Designing a minibinder against an acylphosphatase

A tryptophan sits on a helix of the acylphosphatase from a Planctomycetaceae bacterium, with several arginines and a glycine-rich loop nearby. This patch is the target site for a helical minibinder of 76 residues.

Target sequence: MRSIPSMCEPELNSLAREVSYFGHVQGVGFRWTTSRIARRHDVVGNVRNEPDGTVTLRVQGPSAVVQAFLDEIASTMSGYITRVETKGIAFQDDLAGFRIIR

Starting binder: QDDDLFEEDDEDDEDLEYIAYNGADRFARRLSRGRARRILRRALRKAERWRRRFREKGLSTRLIDDTIRDIRRYLQ

The two are predicted to dock like this:
Amino acid sequence: MRSIPSMCEPELNSLAREVSYFGHVQGVGFRWTTSRIARRHDVVGNVRNEPDGTVTLRVQGPSAVVQAFLDEIASTMSGYITRVETKGIAFQDDLAGFRIIR
Amino acid sequence: QDDDLFEEDDEDDEDLEYIAYNGADRFARRLSRGRARRILRRALRKAERWRRRFREKGLSTRLIDDTIRDIRRYLQ
């Protein structure tokens, strides 16, 4: 059964990332769009507007899924984003679902 | 007098976040019919504003369209 790349180990290549988006990213539906995209990917985490005008995303899940999720955000919101910073963070066992937080 | 003073960006997005992630039907189950419809109409207006902004910037509105369709289906 070679047609299912992830049939053996669902937890392989999991990661957690914190992503900071710079640009005209507040007031344009960024957090809402991110949450809608998260519905379509097997990820958990949250997204928040920061007082300095940036948006911070924390996301975790299978590595390939997180990468696809981040790629879709970048593509969807490309007109608003001027710079992105990404760092690894500790995996959080208590996250459930995807949320906008304040 | 003050309808333009509110930058209704994503300040009141907790309901929209729930709807975007979980769907309008699941959202409405937690509320009376009248309250659910009031909140969903407000959410719809915000989503329609963002759709217009996305169109103006030449961005895909597909995800916004999906959410608008979901809300409108409930409000039928």
């Amino acid at each position: 059964m070679r047609s299912i790349p992830s049939m053996c180990e669902p937890e392989l290549n999991s990661l957690a990332r914190e992503v900071s988006y710079f640009g005209h990213v507040q007031g344009v539906g960024f957090r809402w769009t991110t949450s809608r995209i998260a519905r379509r990917h097997d990820v958990v985490g949250n997204v928040r507007n920061e007082p300095d005008g940036t948006v911070t995303l924390r996301v975790q899940g299978p590595s390939a899924v997180v990468q696809a999720f981040l790629d879709e955000i970048a593509s969807t919101m490309s007109g608003y984003i001027t710079r992105v910073e990404t760092k690894g963070i500790a995996f959080q066992d208590d996250l459930a679902g995807f949320r906008i937080i304040r | 007098q003050d309808d333009d003073l509110f930058e209704e960006d994503d300040e009141d997005d907790e309901d929209l976040e729930y709807i975007a992630y979980n769907g309008a039907d699941r959202f409405a189950r937690r509320l009376s019919r009248g309250r659910a419809r009031r909140i969903l109409r407000r959410a719809l207006r915000k989503a329609e504003r963002w759709r217009r902004r996305f169109r103006e910037k030449g961005l895909s509105t597909r995800l916004i369209d999906d959410t608008i369709r979901d809300i409108r289906r409930y409000l039928q």

Every structure and outcome here comes from computation, and none from an assay. At the start, binder L16, A20, W50, I64 and T67 surround target W32, binder F54, K57 and L59 meet target Y80, and binder D10 pairs with target R31. Edits are always made in the binder, and each variant is compared with the baseline, the best design so far.

What happens with L to G at position 16 and Y to W at position 21? The variant is predicted to bind more weakly, and it has no reliable pose. In the binder's first helix, L16 rests on target W32, while Y21 lies against target A38, R39, G97 and F98. Glycine removes a side chain and may loosen the helix, though the bulkier tryptophan could also contribute.

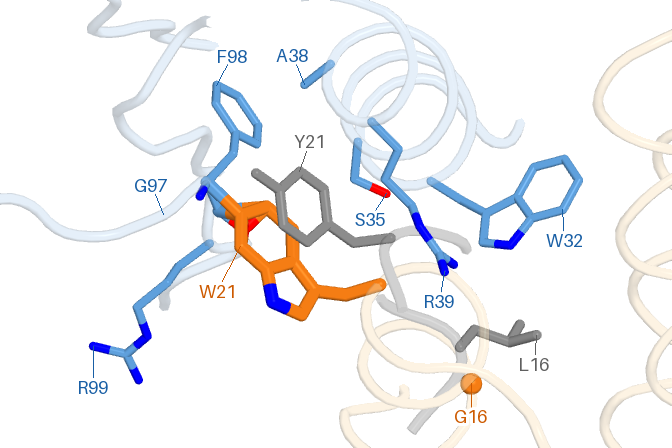
L to G at position 16 and Y to W at position 21 near target W32 and R39, with old side chains gray, new ones orange and target residues blue. The close-ups each come from a single predicted structure, whose polar contacts are dashed; the text follows the consensus of the predictions, so the two can differ.

What about E to D at position 8 with F to W at position 54? The predicted effect is strongly positive, and both edits enter the baseline. In the binder's third helix, F54 touches target M77 and Y80. Tryptophan keeps Y80, reaches target G29 and W32, and hydrogen-bonds to the backbone of target V28. Its larger ring and NH donor plausibly explain the gain, since binder D8 only grazes target G27, but neither edit is tested alone.

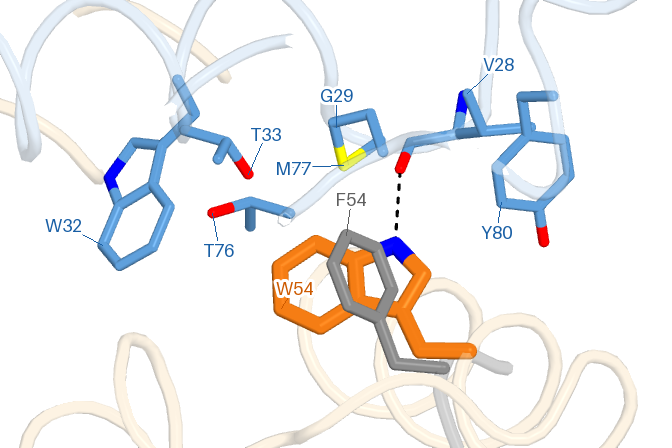
F to W at position 54, with target V28, G29, W32 and Y80.

How do D to V at position 13 and L to P at position 16 fare? They are computed to be very unfavorable, leaving the binder's placement uncertain. Valine cannot keep the salt bridge from binder D13 to target R31, and proline probably disturbs the helix where binder L16 meets target W32.

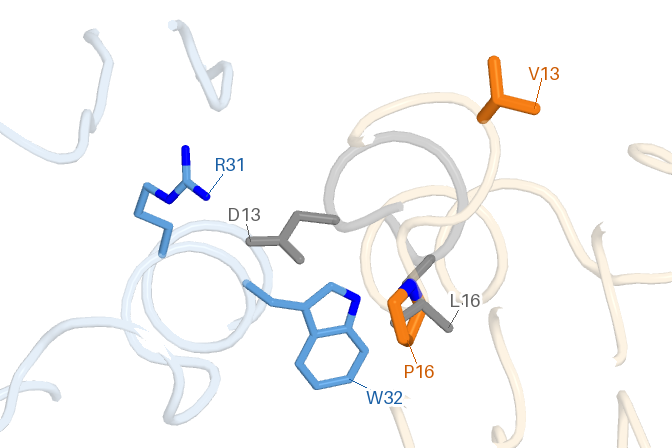
D to V at position 13 and L to P at position 16, laid onto the baseline's pose beside target R31 and W32.

What follows from E to L at position 17 and L to F at position 63? Predicted binding is much weaker. Binder residue 17 trades a hydrogen bond to target S35 for packing against target W32, S35 and R36. In a binder loop, F63 presses on target W32, T33, R36, I37 and T76, which leucine only brushes. These added contacts do not explain the loss.

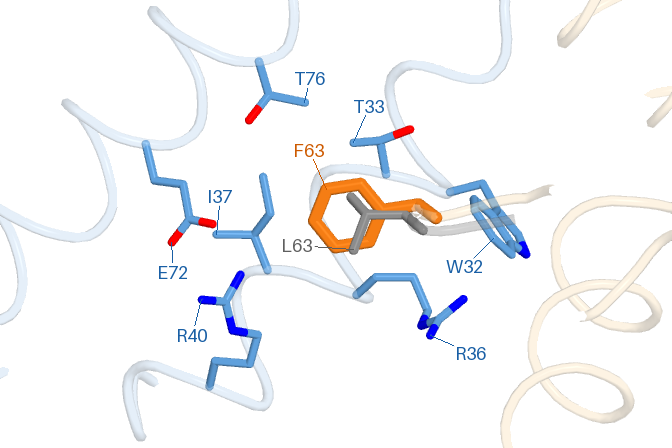
L to F at position 63, with target W32, T33, R36, I37 and T76.

And E to I at position 11 with W to S at position 50? The predicted effect is strongly negative, with no dependable pose. Binder E11 hardly reaches target R102, whereas binder W50, in the third helix, covers target V28, G29 and W32. Losing that broad ring is the likelier cause.

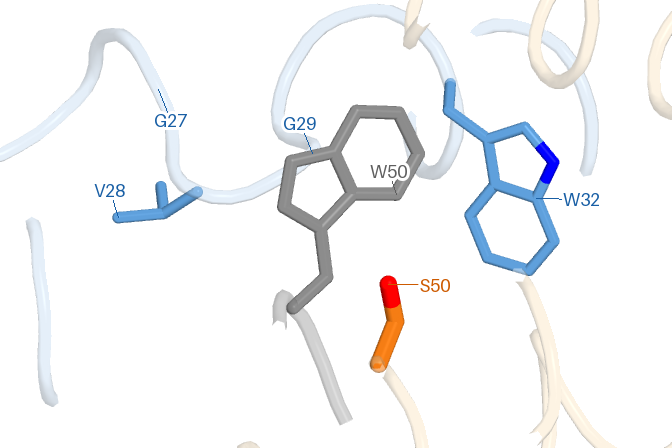
W to S at position 50, with target V28, G29 and W32.

What do A to L at position 20 and R to V at position 53 do? This variant is predicted to bind far more weakly and cannot be placed with confidence. Binder A20 fits against target W32 and R36, where leucine may lack room. Valine also cannot replace the side-chain hydrogen bond from binder R53 to the backbone of target G27.

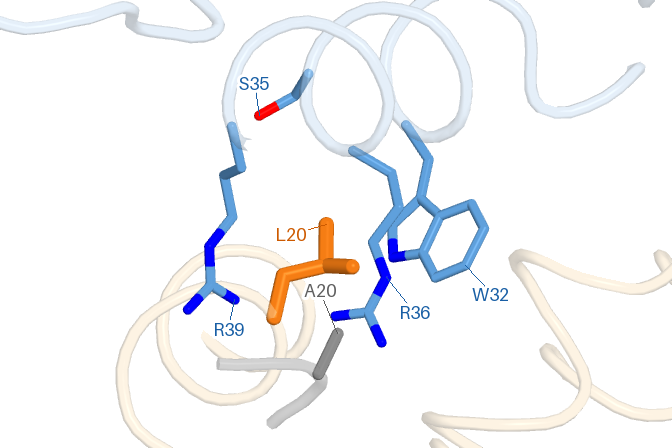
A to L at position 20, with target W32 and R36.

How does the design respond to D to E at position 10 and K to G at position 57? The pair is computed to be unfavorable. Binder residue 10 shifts its salt bridge from target R31 to R102, while glycine gives up the hold of binder K57 on target G79 and Y80. A new salt bridge from binder E17 to target R39 apparently does not compensate.

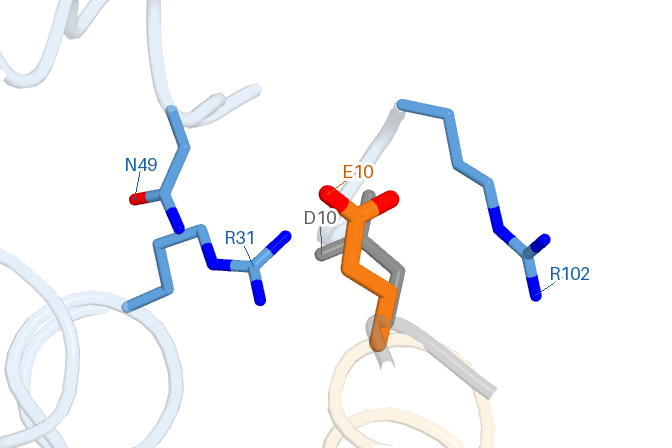
D to E at position 10, with target R31, N49 and R102.

What comes of two loop edits, L to Y at position 59 and L to A at position 63? Binding is predicted to be much weaker, and the pose is unresolved. Binder L59 leans on target Y80, and binder L63 skims the target helix carrying W32. Tyrosine may crowd the first spot, and alanine may leave a gap at the second.

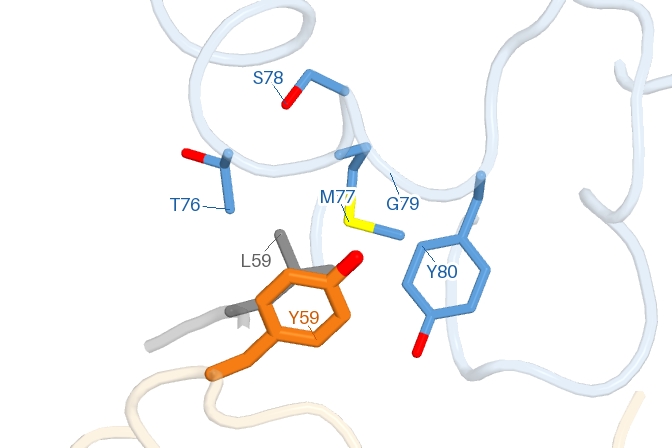
L to Y at position 59, with target M77, G79 and Y80.

What if two aromatics swap, Y to W at position 21 and W to Y at position 50? The predicted effect is large and negative. Binder W21 keeps target R39 but loses the tyrosine's packing and hydrogen bond with target R36. Binder Y50 still covers target V28 and G29 but misses W32, suggesting that the smaller ring cannot span all three.

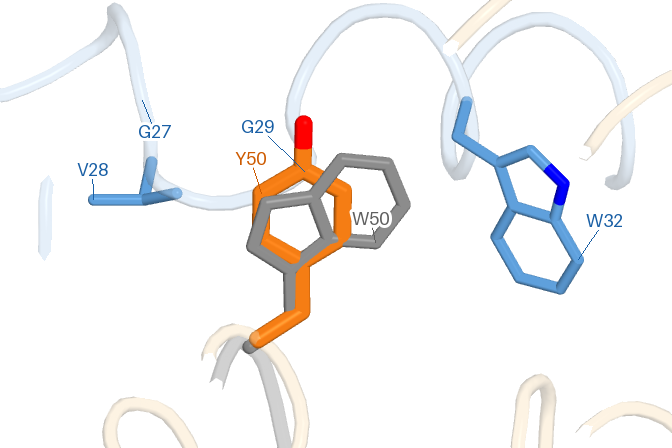
W to Y at position 50, with target V28, G29 and W32.

Where do Y to Q at position 21 and I to F at position 64 lead? They are computed to be highly unfavorable. Binder Q21 hydrogen-bonds to target R39 but lets go of R36. In the binder loop, F64 touches target W32 as isoleucine does, yet binder W54 shifts from target G29 and W32 toward T33 and T76, perhaps displaced by the added bulk.

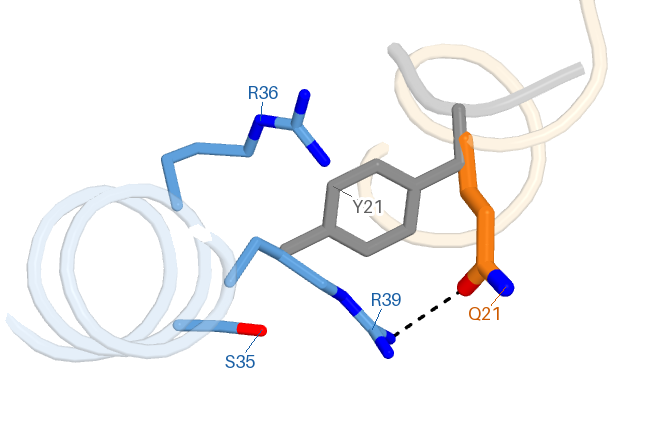
Y to Q at position 21, with target S35, R36 and R39.

How about Y to D at position 21 with W to M at position 50? The variant is predicted to bind more weakly. Binder D21 replaces the tyrosine's contacts with salt bridges to target R36 and R39, while binder M50 keeps target G29 and W32 but loses V28. The lost ring may cost more than the charge pairing returns.

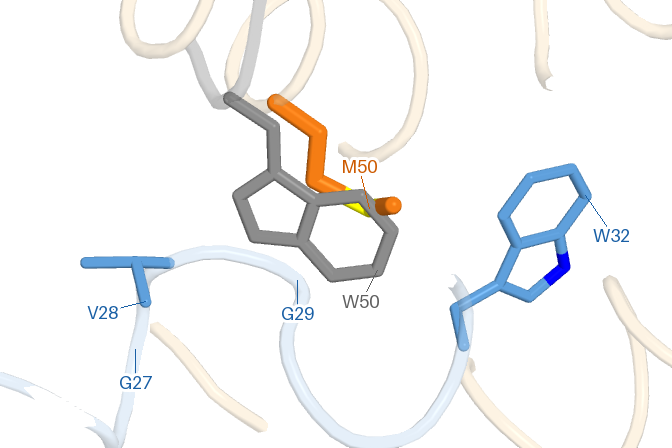
W to M at position 50, with target V28, G29 and W32.

What results from E to L at position 17 and L to Y at position 63? The predicted effect is strongly negative, and no trustworthy pose shows what replaces the bond from binder E17 to target S35. This echoes the variant with phenylalanine at 63, so a ring may fit poorly there, although both variants also carry L17.

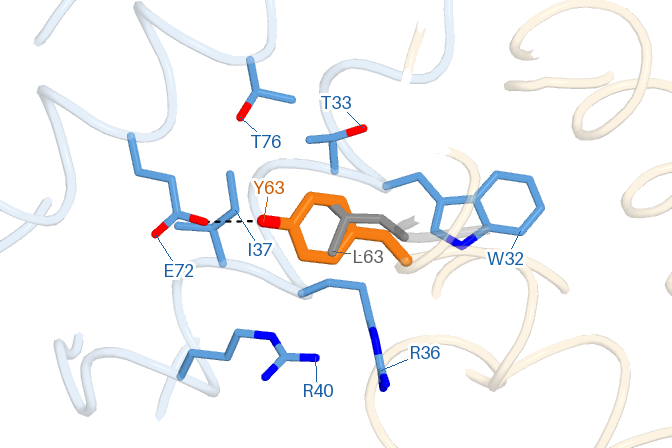
L to Y at position 63, with target W32, R36, I37 and R40.

And E to R at position 17 with I to L at position 64? Predicted binding is far weaker, with no settled placement. Arginine replaces the partner of target S35 and may be repelled by the target's nearby arginines, while leucine reshapes a side chain that rests on target W32.

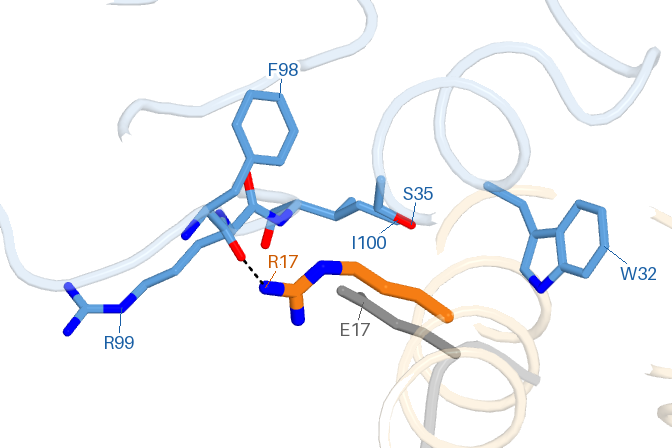
E to R at position 17, with target W32, S35 and R99.

What happens with E to L at position 17 and Y to E at position 21? The variant is predicted to bind much more tightly, and both edits join the baseline. Binder L17 exchanges the hydrogen bond to target S35 for packing on target W32, S35 and R36. Binder E21 drops the tyrosine's contacts with target R36 but forms a salt bridge with R39, and binder L63 settles onto target W32. Since L17 also appears in two weaker variants, its value seems to depend on context: an acid at 21, leucine kept at 63, or both.

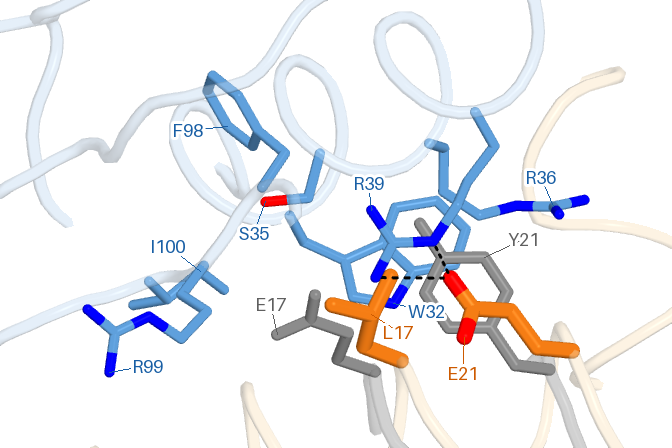
E to L at position 17 and Y to E at position 21, with target W32, S35, R36 and R39.

How do D to P at position 10 and L to E at position 63 compare? They are computed to be unfavorable. Binder E63 stays on target W32 and adds salt bridges to R36 and R40. Binder P10, however, loses the bridge to target R31 and lies against target I100, I101 and R102, while binder K46 comes near R31. That repulsion, or the cost of partly burying an acid, may outweigh the new pairs.

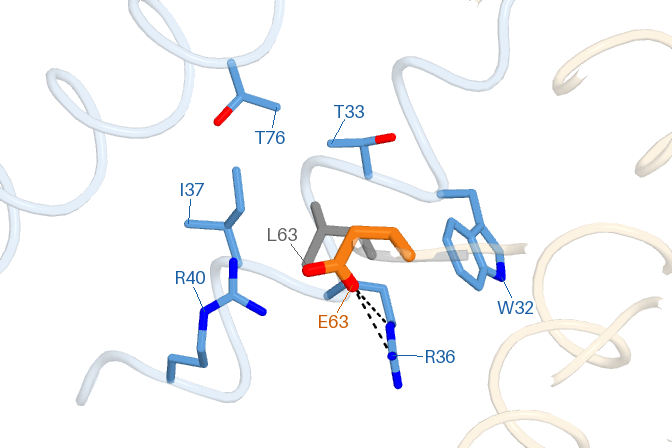
L to E at position 63, with target W32, R36 and R40.

What of I to L at position 64 and T to I at position 67? The predicted effect is strongly negative. Binder L64 still touches target W32, and binder I67, in the fourth helix, meets that ring more fully than threonine does. The contacts leave this loss unexplained.

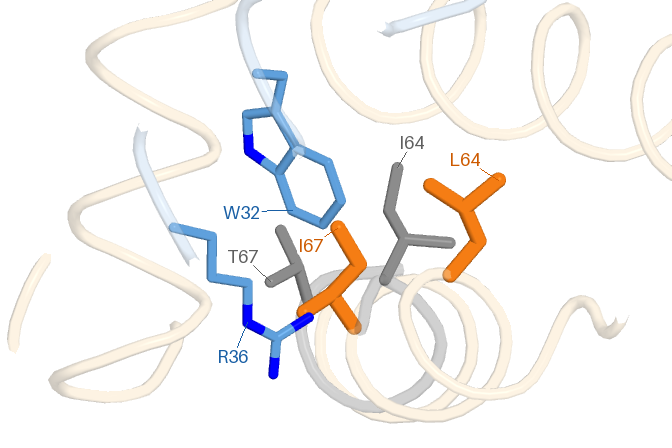
I to L at position 64 and T to I at position 67, with target W32 and R36.

What do A to L at position 43 and L to M at position 59 bring? Predicted binding is about unchanged, so the baseline stays. Binder residue 43 has no lasting target contact in either form. Binder M59 keeps target Y80 and adds M77, suggesting that this loop position tolerates a flexible nonpolar substitute.

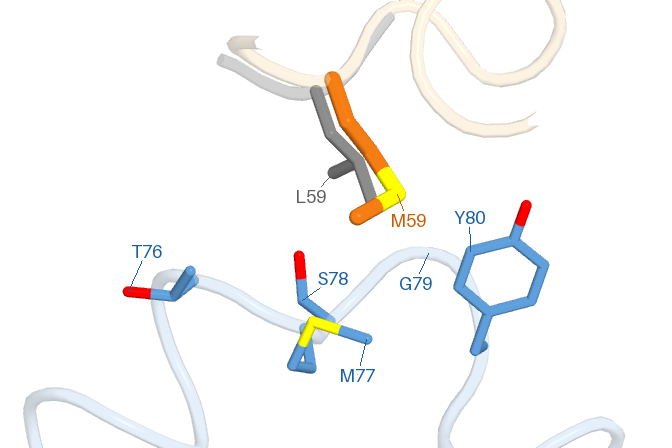
L to M at position 59, with target M77 and Y80.

The best design overall carries E to D at position 8, E to L at position 17, Y to E at position 21 and F to W at position 54. It is predicted to bind much more tightly than the start, with a confidently modelled interface.

Final binder: QDDDLFEDDDEDDEDLLYIAENGADRFARRLSRGRARRILRRALRKAERWRRRWREKGLSTRLIDDTIRDIRRYLQ

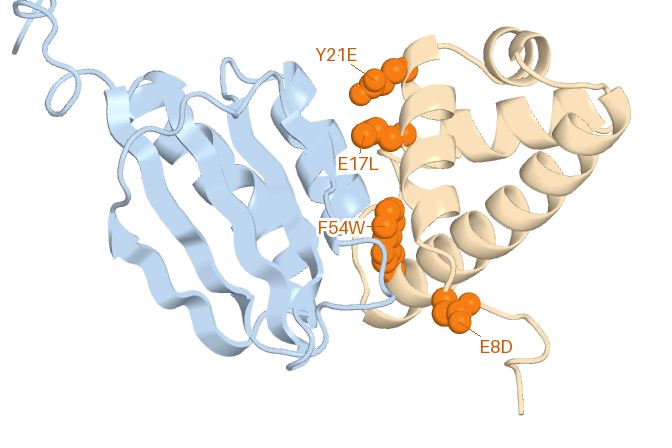
The whole final complex, with the target pale blue, the binder pale orange and the side chains that differ from the start as orange spheres.

For this target, the predictions favor a nonpolar enclosure of its W32: aliphatic side chains at binder positions 16, 17, 63 and 64, and tryptophans at 50 and 54 that also reach the loop around target V28. At the edges, they favor binder acids at 10 and 13 facing target R31, glutamate at 21 facing target R39, and a small alanine at 20 against target R36. Binder R53, K57 and a leucine or methionine at 59 hold the region around target Y80.

Because the edits come in pairs, individual preferences remain inferences. Still, the predictions argue against glycine or proline at binder position 16, smaller replacements for binder W50, aromatic rings at 59, 63 or 64, and arginine at 17. Even leucine in place of binder I64 appears only in variants predicted to bind much more weakly, and extra contacts alone do not ensure a predicted gain.